# Fitting a helical minibinder to ClpS

A binder for this site on ClpS, the ATP-dependent Clp protease adapter protein from Actinomycetota, faces a mixed surface. Aromatic and aliphatic side chains lie among carboxylates and backbone groups, so it must bury the greasy parts without leaving polar groups stripped of water and unpaired.

Target sequence: MFILFSNLNSESETEVENSPVLTEEGDPTASTDEDVPWIVLVWNDPINLMSYVTHVLQKLFGYSTEKATQLMLDVHNKGRAVVSNGSKEKAELDVFRLHEYGLWATMQKDS

Starting 75-residue minibinder: DPKFDFKKYYEKVKAASSLRSLYSVLEEMMAAFNEQLNSLGDEDERAALLENYKENKKDFMEDYKKAFKRLAAQQ

The starting design leaned its second and third helices against the target's strand residues Trp43 and Thr106, loop residues Asp45 to Ile47 and Gly102 to Trp104, and a helix bearing His99 and Glu100. Each trial mutated the best binder so far, the incumbent, and was compared with it. All structures and binding changes came from computation, not from laboratory measurement.

## Trial 1: glutamate 27 to glycine, alanine 72 to valine

Predicted binding improved greatly, and this pair became the incumbent. Glu27, in the binder's second helix, had lain against the target's Trp43; glycine gave up that contact, as did neighbouring Leu26. In the third helix, Ala72 had only grazed the target's Lys88 and Glu92, whereas valine packed against Glu92. Either relieving crowding near the tryptophan or adding packing could account for the gain.

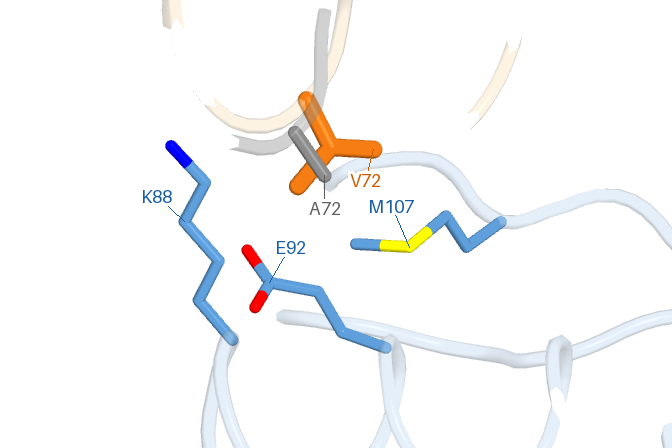
Alanine 72 to valine near the target's Lys88, Glu92 and Met107, with the old side chain gray, the new one orange and target residues blue. The close-ups each come from a single predicted structure, whose polar contacts are dashed; the discussion ignores those that don't recur across predictions.

## Trial 2: leucine 26 to proline, phenylalanine 60 to valine, valine 72 to glutamate

Computed binding fell sharply. The binder's Pro26 and Val60 still touched the target's Trp104, and Glu72 formed a salt bridge with the target's Lys88. However, the pose shifted, and binder Tyr23 lost its hold on the target's Thr106 and Met107. Proline disrupts helices and valine offers less surface than phenylalanine, so either may have unseated the binder.

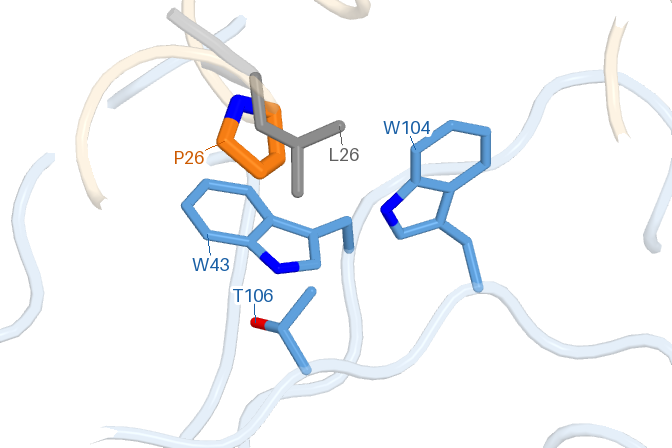
Leucine 26 to proline near the target's Trp43, Trp104 and Thr106, with the old binder laid onto the new pose.

## Trial 3: asparagine 34 to aspartate, lysine 57 to methionine

The variant was far less likely to bind, by the model, which could not place it confidently. Binder Asn34 had made no lasting contact. Lys57, in the third helix, had formed a salt bridge with the target's Asp45, hydrogen-bonded to its Gly102 backbone and packed against its Ile47 and Trp104. Methionine can mimic lysine's carbon chain but not its charged tip, making it the likelier culprit.

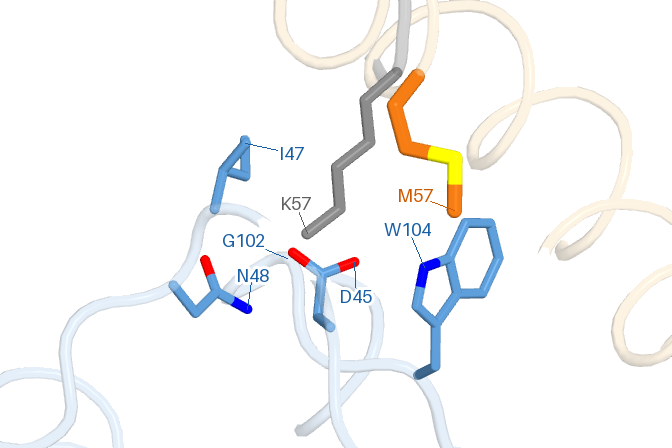
Lysine 57 to methionine near the target's Asp45, Ile47, Gly102 and Trp104, with the variant laid onto the earlier pose.

## Trial 4: phenylalanine 33 to tyrosine, tyrosine 53 to histidine, lysine 57 to glutamate

Predicted binding was greatly reduced, and no reliable pose emerged. In the incumbent, Phe33 rested on the target's Pro46, and Tyr53 hydrogen-bonded to the target's Asp45 and Trp104. Glutamate at 57 would face that aspartate with a like charge. This fits a need for lysine there, although the accompanying mutations may have contributed.

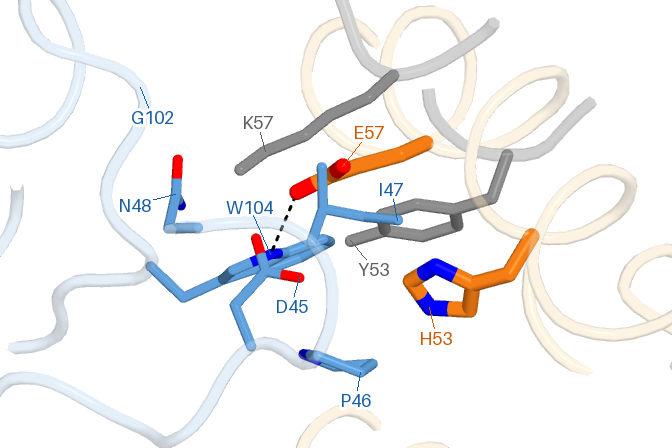
Lysine 57 to glutamate and tyrosine 53 to histidine near the target's Asp45, Pro46, Ile47 and Trp104.

## Trial 5: asparagine 34 to glutamine

Predicted binding was essentially unchanged, so the incumbent stayed. The longer amide just reached the target's Pro46, apparently too lightly to matter.

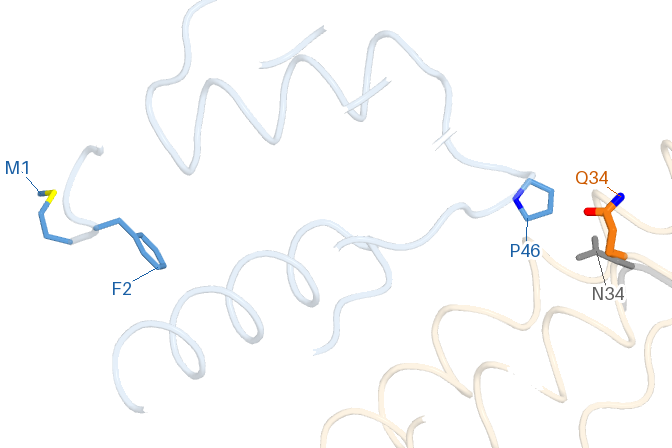
Asparagine 34 to glutamine near the target's Met1, Phe2 and Pro46.

## Trial 6: leucine 26 to glutamate, asparagine 34 to histidine, tyrosine 64 to alanine

This combination was expected to be a much weaker binder, and its placement was uncertain. The binder's Leu26 and Tyr64 had both packed on the target's Trp104, with Tyr64 also meeting the target's His99. Introducing a charge and deleting a ring probably spoiled the tryptophan's nonpolar cover, while position 34 had been peripheral.

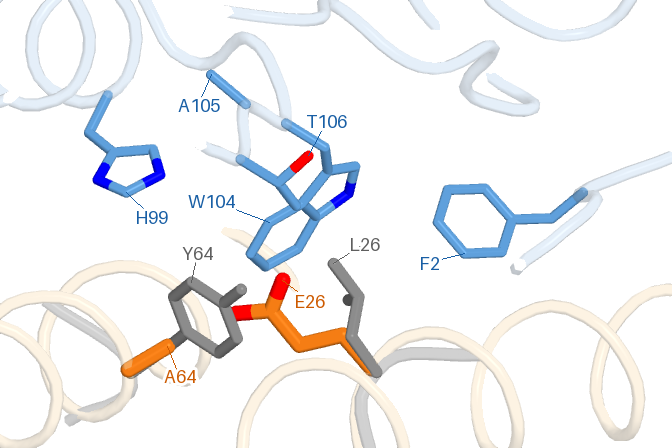
Leucine 26 to glutamate and tyrosine 64 to alanine near the target's His99, Trp104 and Thr106, with the variant laid onto the earlier pose.

## Trial 7: glycine 27 to isoleucine, valine 72 to alanine

Computed binding went down steeply. Ile27 restored contact with the target's Trp43, and Ala72 still reached the target's Glu92, while binder Tyr53 slipped off the target's Pro46. As in the starting design, a sizeable residue at 27 came with alanine at 72, so their effects could not be separated.

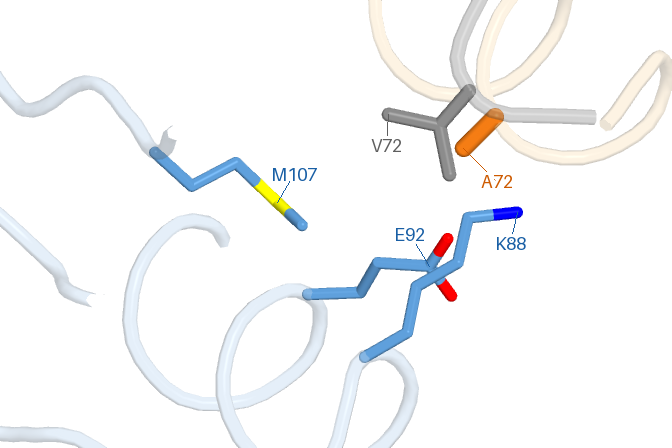
Valine 72 to alanine near the target's Lys88, Glu92 and Met107.

## Trial 8: tyrosine 23 to phenylalanine

Predicted binding improved, and Phe23 was carried forward. In the second helix, Tyr23 had packed on the target's Thr106 and hydrogen-bonded to its Met107 backbone. Phenylalanine lost that bond but packed against both residues, and binder Gln75 gained a hydrogen bond to the target's Lys88. The hydroxyl's bond may not have repaid the cost of taking it out of water.

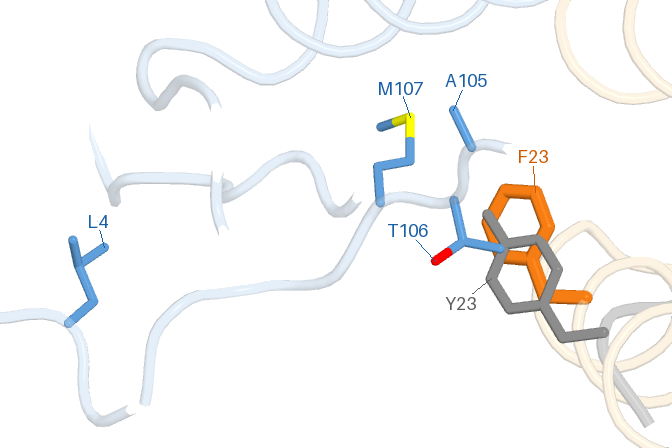
Tyrosine 23 to phenylalanine near the target's Ala105, Thr106 and Met107.

## Trial 9: serine 21 to glutamate, serine 24 to alanine

Computed binding stayed about level, and neither mutation was kept. These second-helix positions had no persistent contact with the target before or after, which probably explains their tolerance.

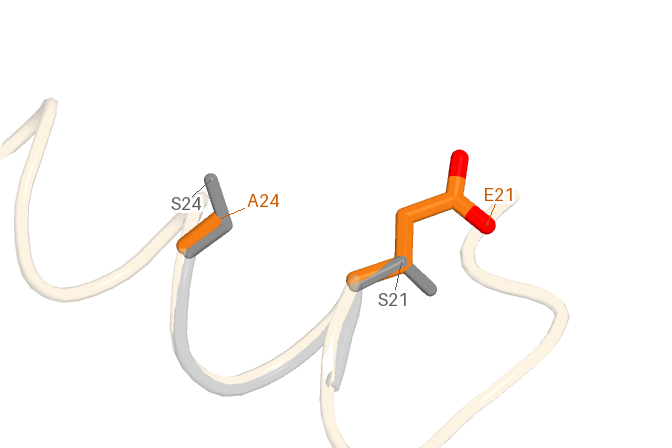
Serine 21 to glutamate and serine 24 to alanine, with no target residue close enough to be drawn.

## Trial 10: phenylalanine 23 to tyrosine, aspartate 44 to alanine, lysine 65 to methionine

By the model, binding became much less likely. Binder position 44 remained out of contact, and Tyr23 reversed the gainful mutation of trial 8. Met65 packed on the target's Phe96 and His99 but forfeited lysine's salt bridge to the target's Glu100, and binder Phe68 lost packing along the same target helix. The reversal and the missing charge plausibly both contributed.

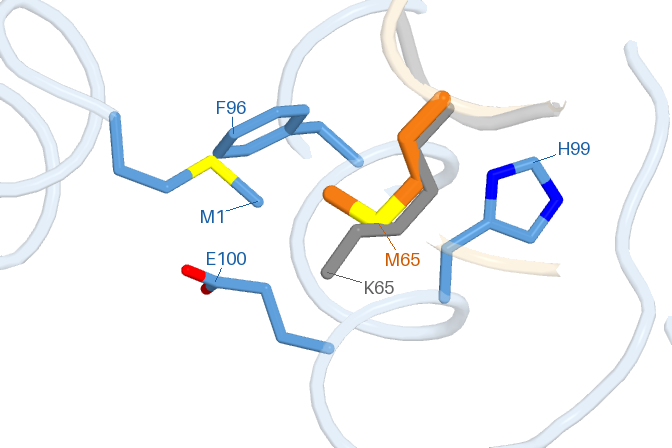
Lysine 65 to methionine near the target's Phe96, His99 and Glu100, with the old binder laid onto the new pose.

## Trial 11: methionine 61 to serine

This single mutation greatly reduced predicted binding. From the third helix, Met61 had spread across the target's His99, Gly102, Leu103 and Trp104, whereas serine reached only Trp104. A long, flexible, nonpolar side chain seems to fill a space that a small polar one leaves open.

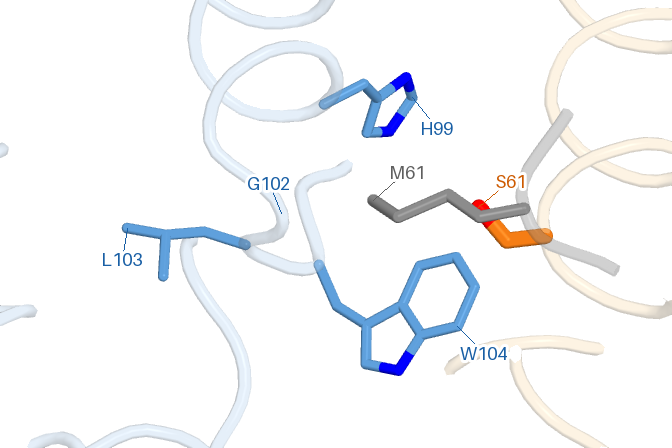
Methionine 61 to serine near the target's His99, Gly102, Leu103 and Trp104.

## Trial 12: phenylalanine 23 to leucine, lysine 65 to isoleucine, lysine 69 to phenylalanine

Computed binding dropped heavily, leaving no trustworthy pose. The mutations removed the ring lying on the target's Thr106 and Met107, the charge paired with its Glu100, and a lysine resting on its Phe96. Extra hydrophobicity at 65 and 69 apparently did not compensate, though no single mutation could be blamed.

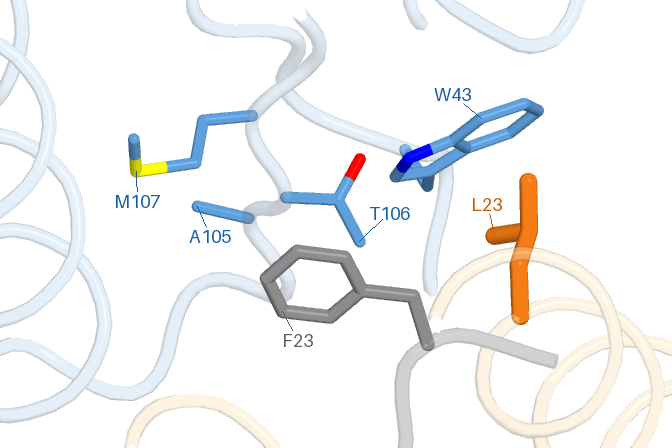
Phenylalanine 23 to leucine near the target's Trp43, Thr106 and Met107.

## Trial 13: serine 24 to alanine, glutamate 35 to lysine

The model saw little difference in binding, and the incumbent stood. Neither binder position engaged the target steadily in either design, presumably why even a charge reversal was tolerated.

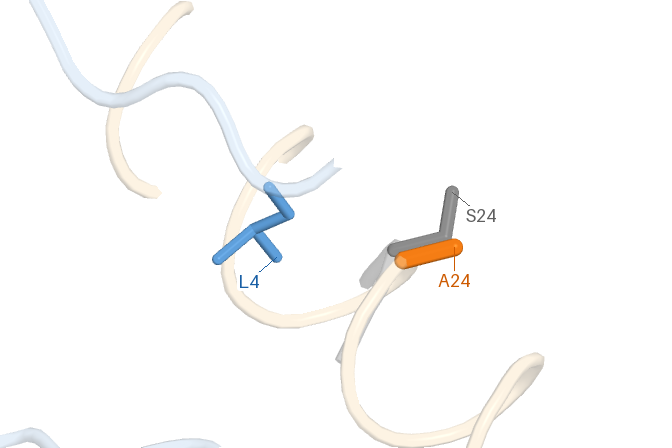
Serine 24 to alanine near the target's Leu4.

## Trial 14: tyrosine 53 to histidine, tyrosine 64 to serine

A far weaker binder was expected from this pair. His53 kept the hydrogen bond to the target's Asp45 but lost the one to Trp104. Ser64 left the target's His99 and merely brushed Trp104. Binder Met29 and Met30 gained contact with that tryptophan, yet this seemingly could not replace the tyrosines' reach and broad rings.

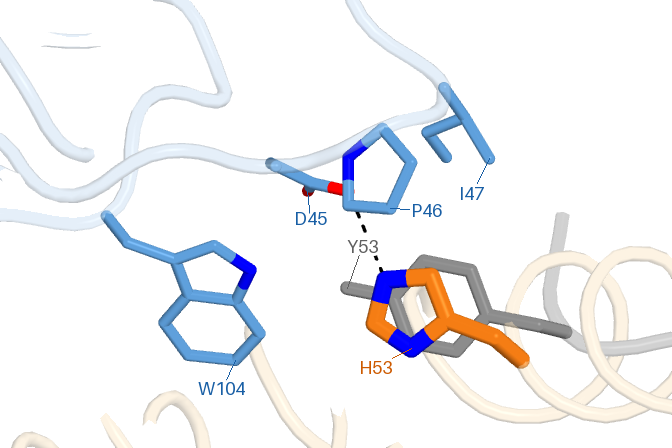
Tyrosine 53 to histidine near the target's Asp45, Pro46, Ile47 and Trp104.

## Trial 15: phenylalanine 33 to threonine

Predicted binding was reduced. Phe33, in the second helix, had packed on the target's Pro46, which threonine scarcely reached. Binder Leu37 picked up contact with the proline, but the loss suggests that position 33 itself benefits from a larger, nonpolar side chain.

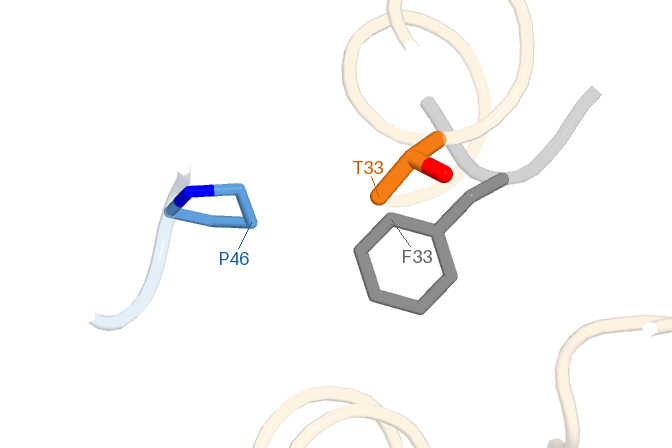
Phenylalanine 33 to threonine near the target's Pro46.

## Trial 16: methionine 30 to leucine, phenylalanine 33 to isoleucine, leucine 37 to glutamate

Computed binding went up, making this the incumbent. Met30 had only skimmed the target, whereas Leu30 packed against the target's Trp43 and Trp104, and binder Met29 also settled onto Trp104. Ile33 retained packing on the target's Pro46, so an aromatic ring was dispensable in this setting, and Glu37 just grazed that proline. Better coverage of the tryptophans is a plausible explanation, although no mutation was tested alone.

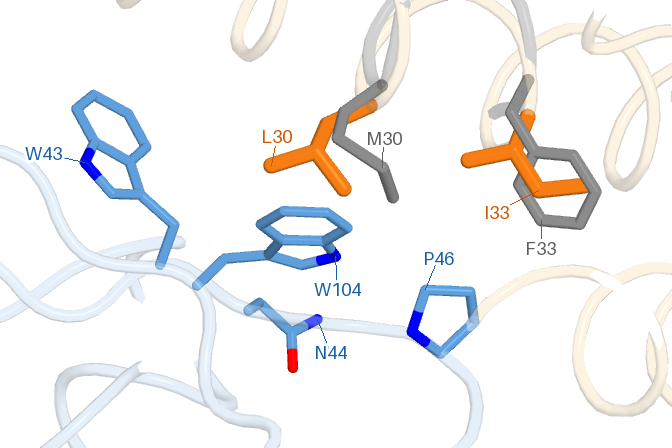
Methionine 30 to leucine and phenylalanine 33 to isoleucine near the target's Trp43, Pro46 and Trp104.

## The resulting design

The design from trial 16 was the best overall, with a confidently modelled interface and far better predicted binding than the start. It carried Phe23, Gly27, Leu30, Ile33, Glu37 and Val72.

Final sequence: DPKFDFKKYYEKVKAASSLRSLFSVLGEMLAAINEQENSLGDEDERAALLENYKENKKDFMEDYKKAFKRLVAQQ

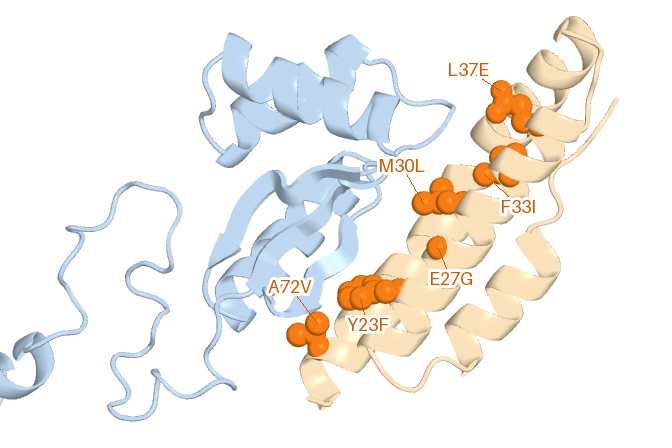
The whole final complex, with the target pale blue, the binder pale orange and side chains that differ from the start as orange spheres.

## What this target wants from a binder

The predictions favored surrounding the target's Trp104 with substantial nonpolar or aromatic side chains: the binder's Leu26, Met29, Leu30, Phe60, Met61 and Tyr64. Single mutations gave the clearest support to a long nonpolar residue at 61, phenylalanine over tyrosine at 23 against the target's Thr106 and Met107, and a sizeable hydrophobe at 33 on the target's Pro46.

Combined mutations pointed, less directly, to keeping the binder's Tyr53 and Lys57 at the target's Asp45, and Lys65 at its Glu100. Glycine at 27 and valine at 72 were favored as a pair, while positions 21, 24, 34 and 35 tolerated at least some substitution. The predictions argued against shrinking the residues at 53, 61 and 64, putting proline or an acid at 26, and removing the positive charges that face the target's carboxylates.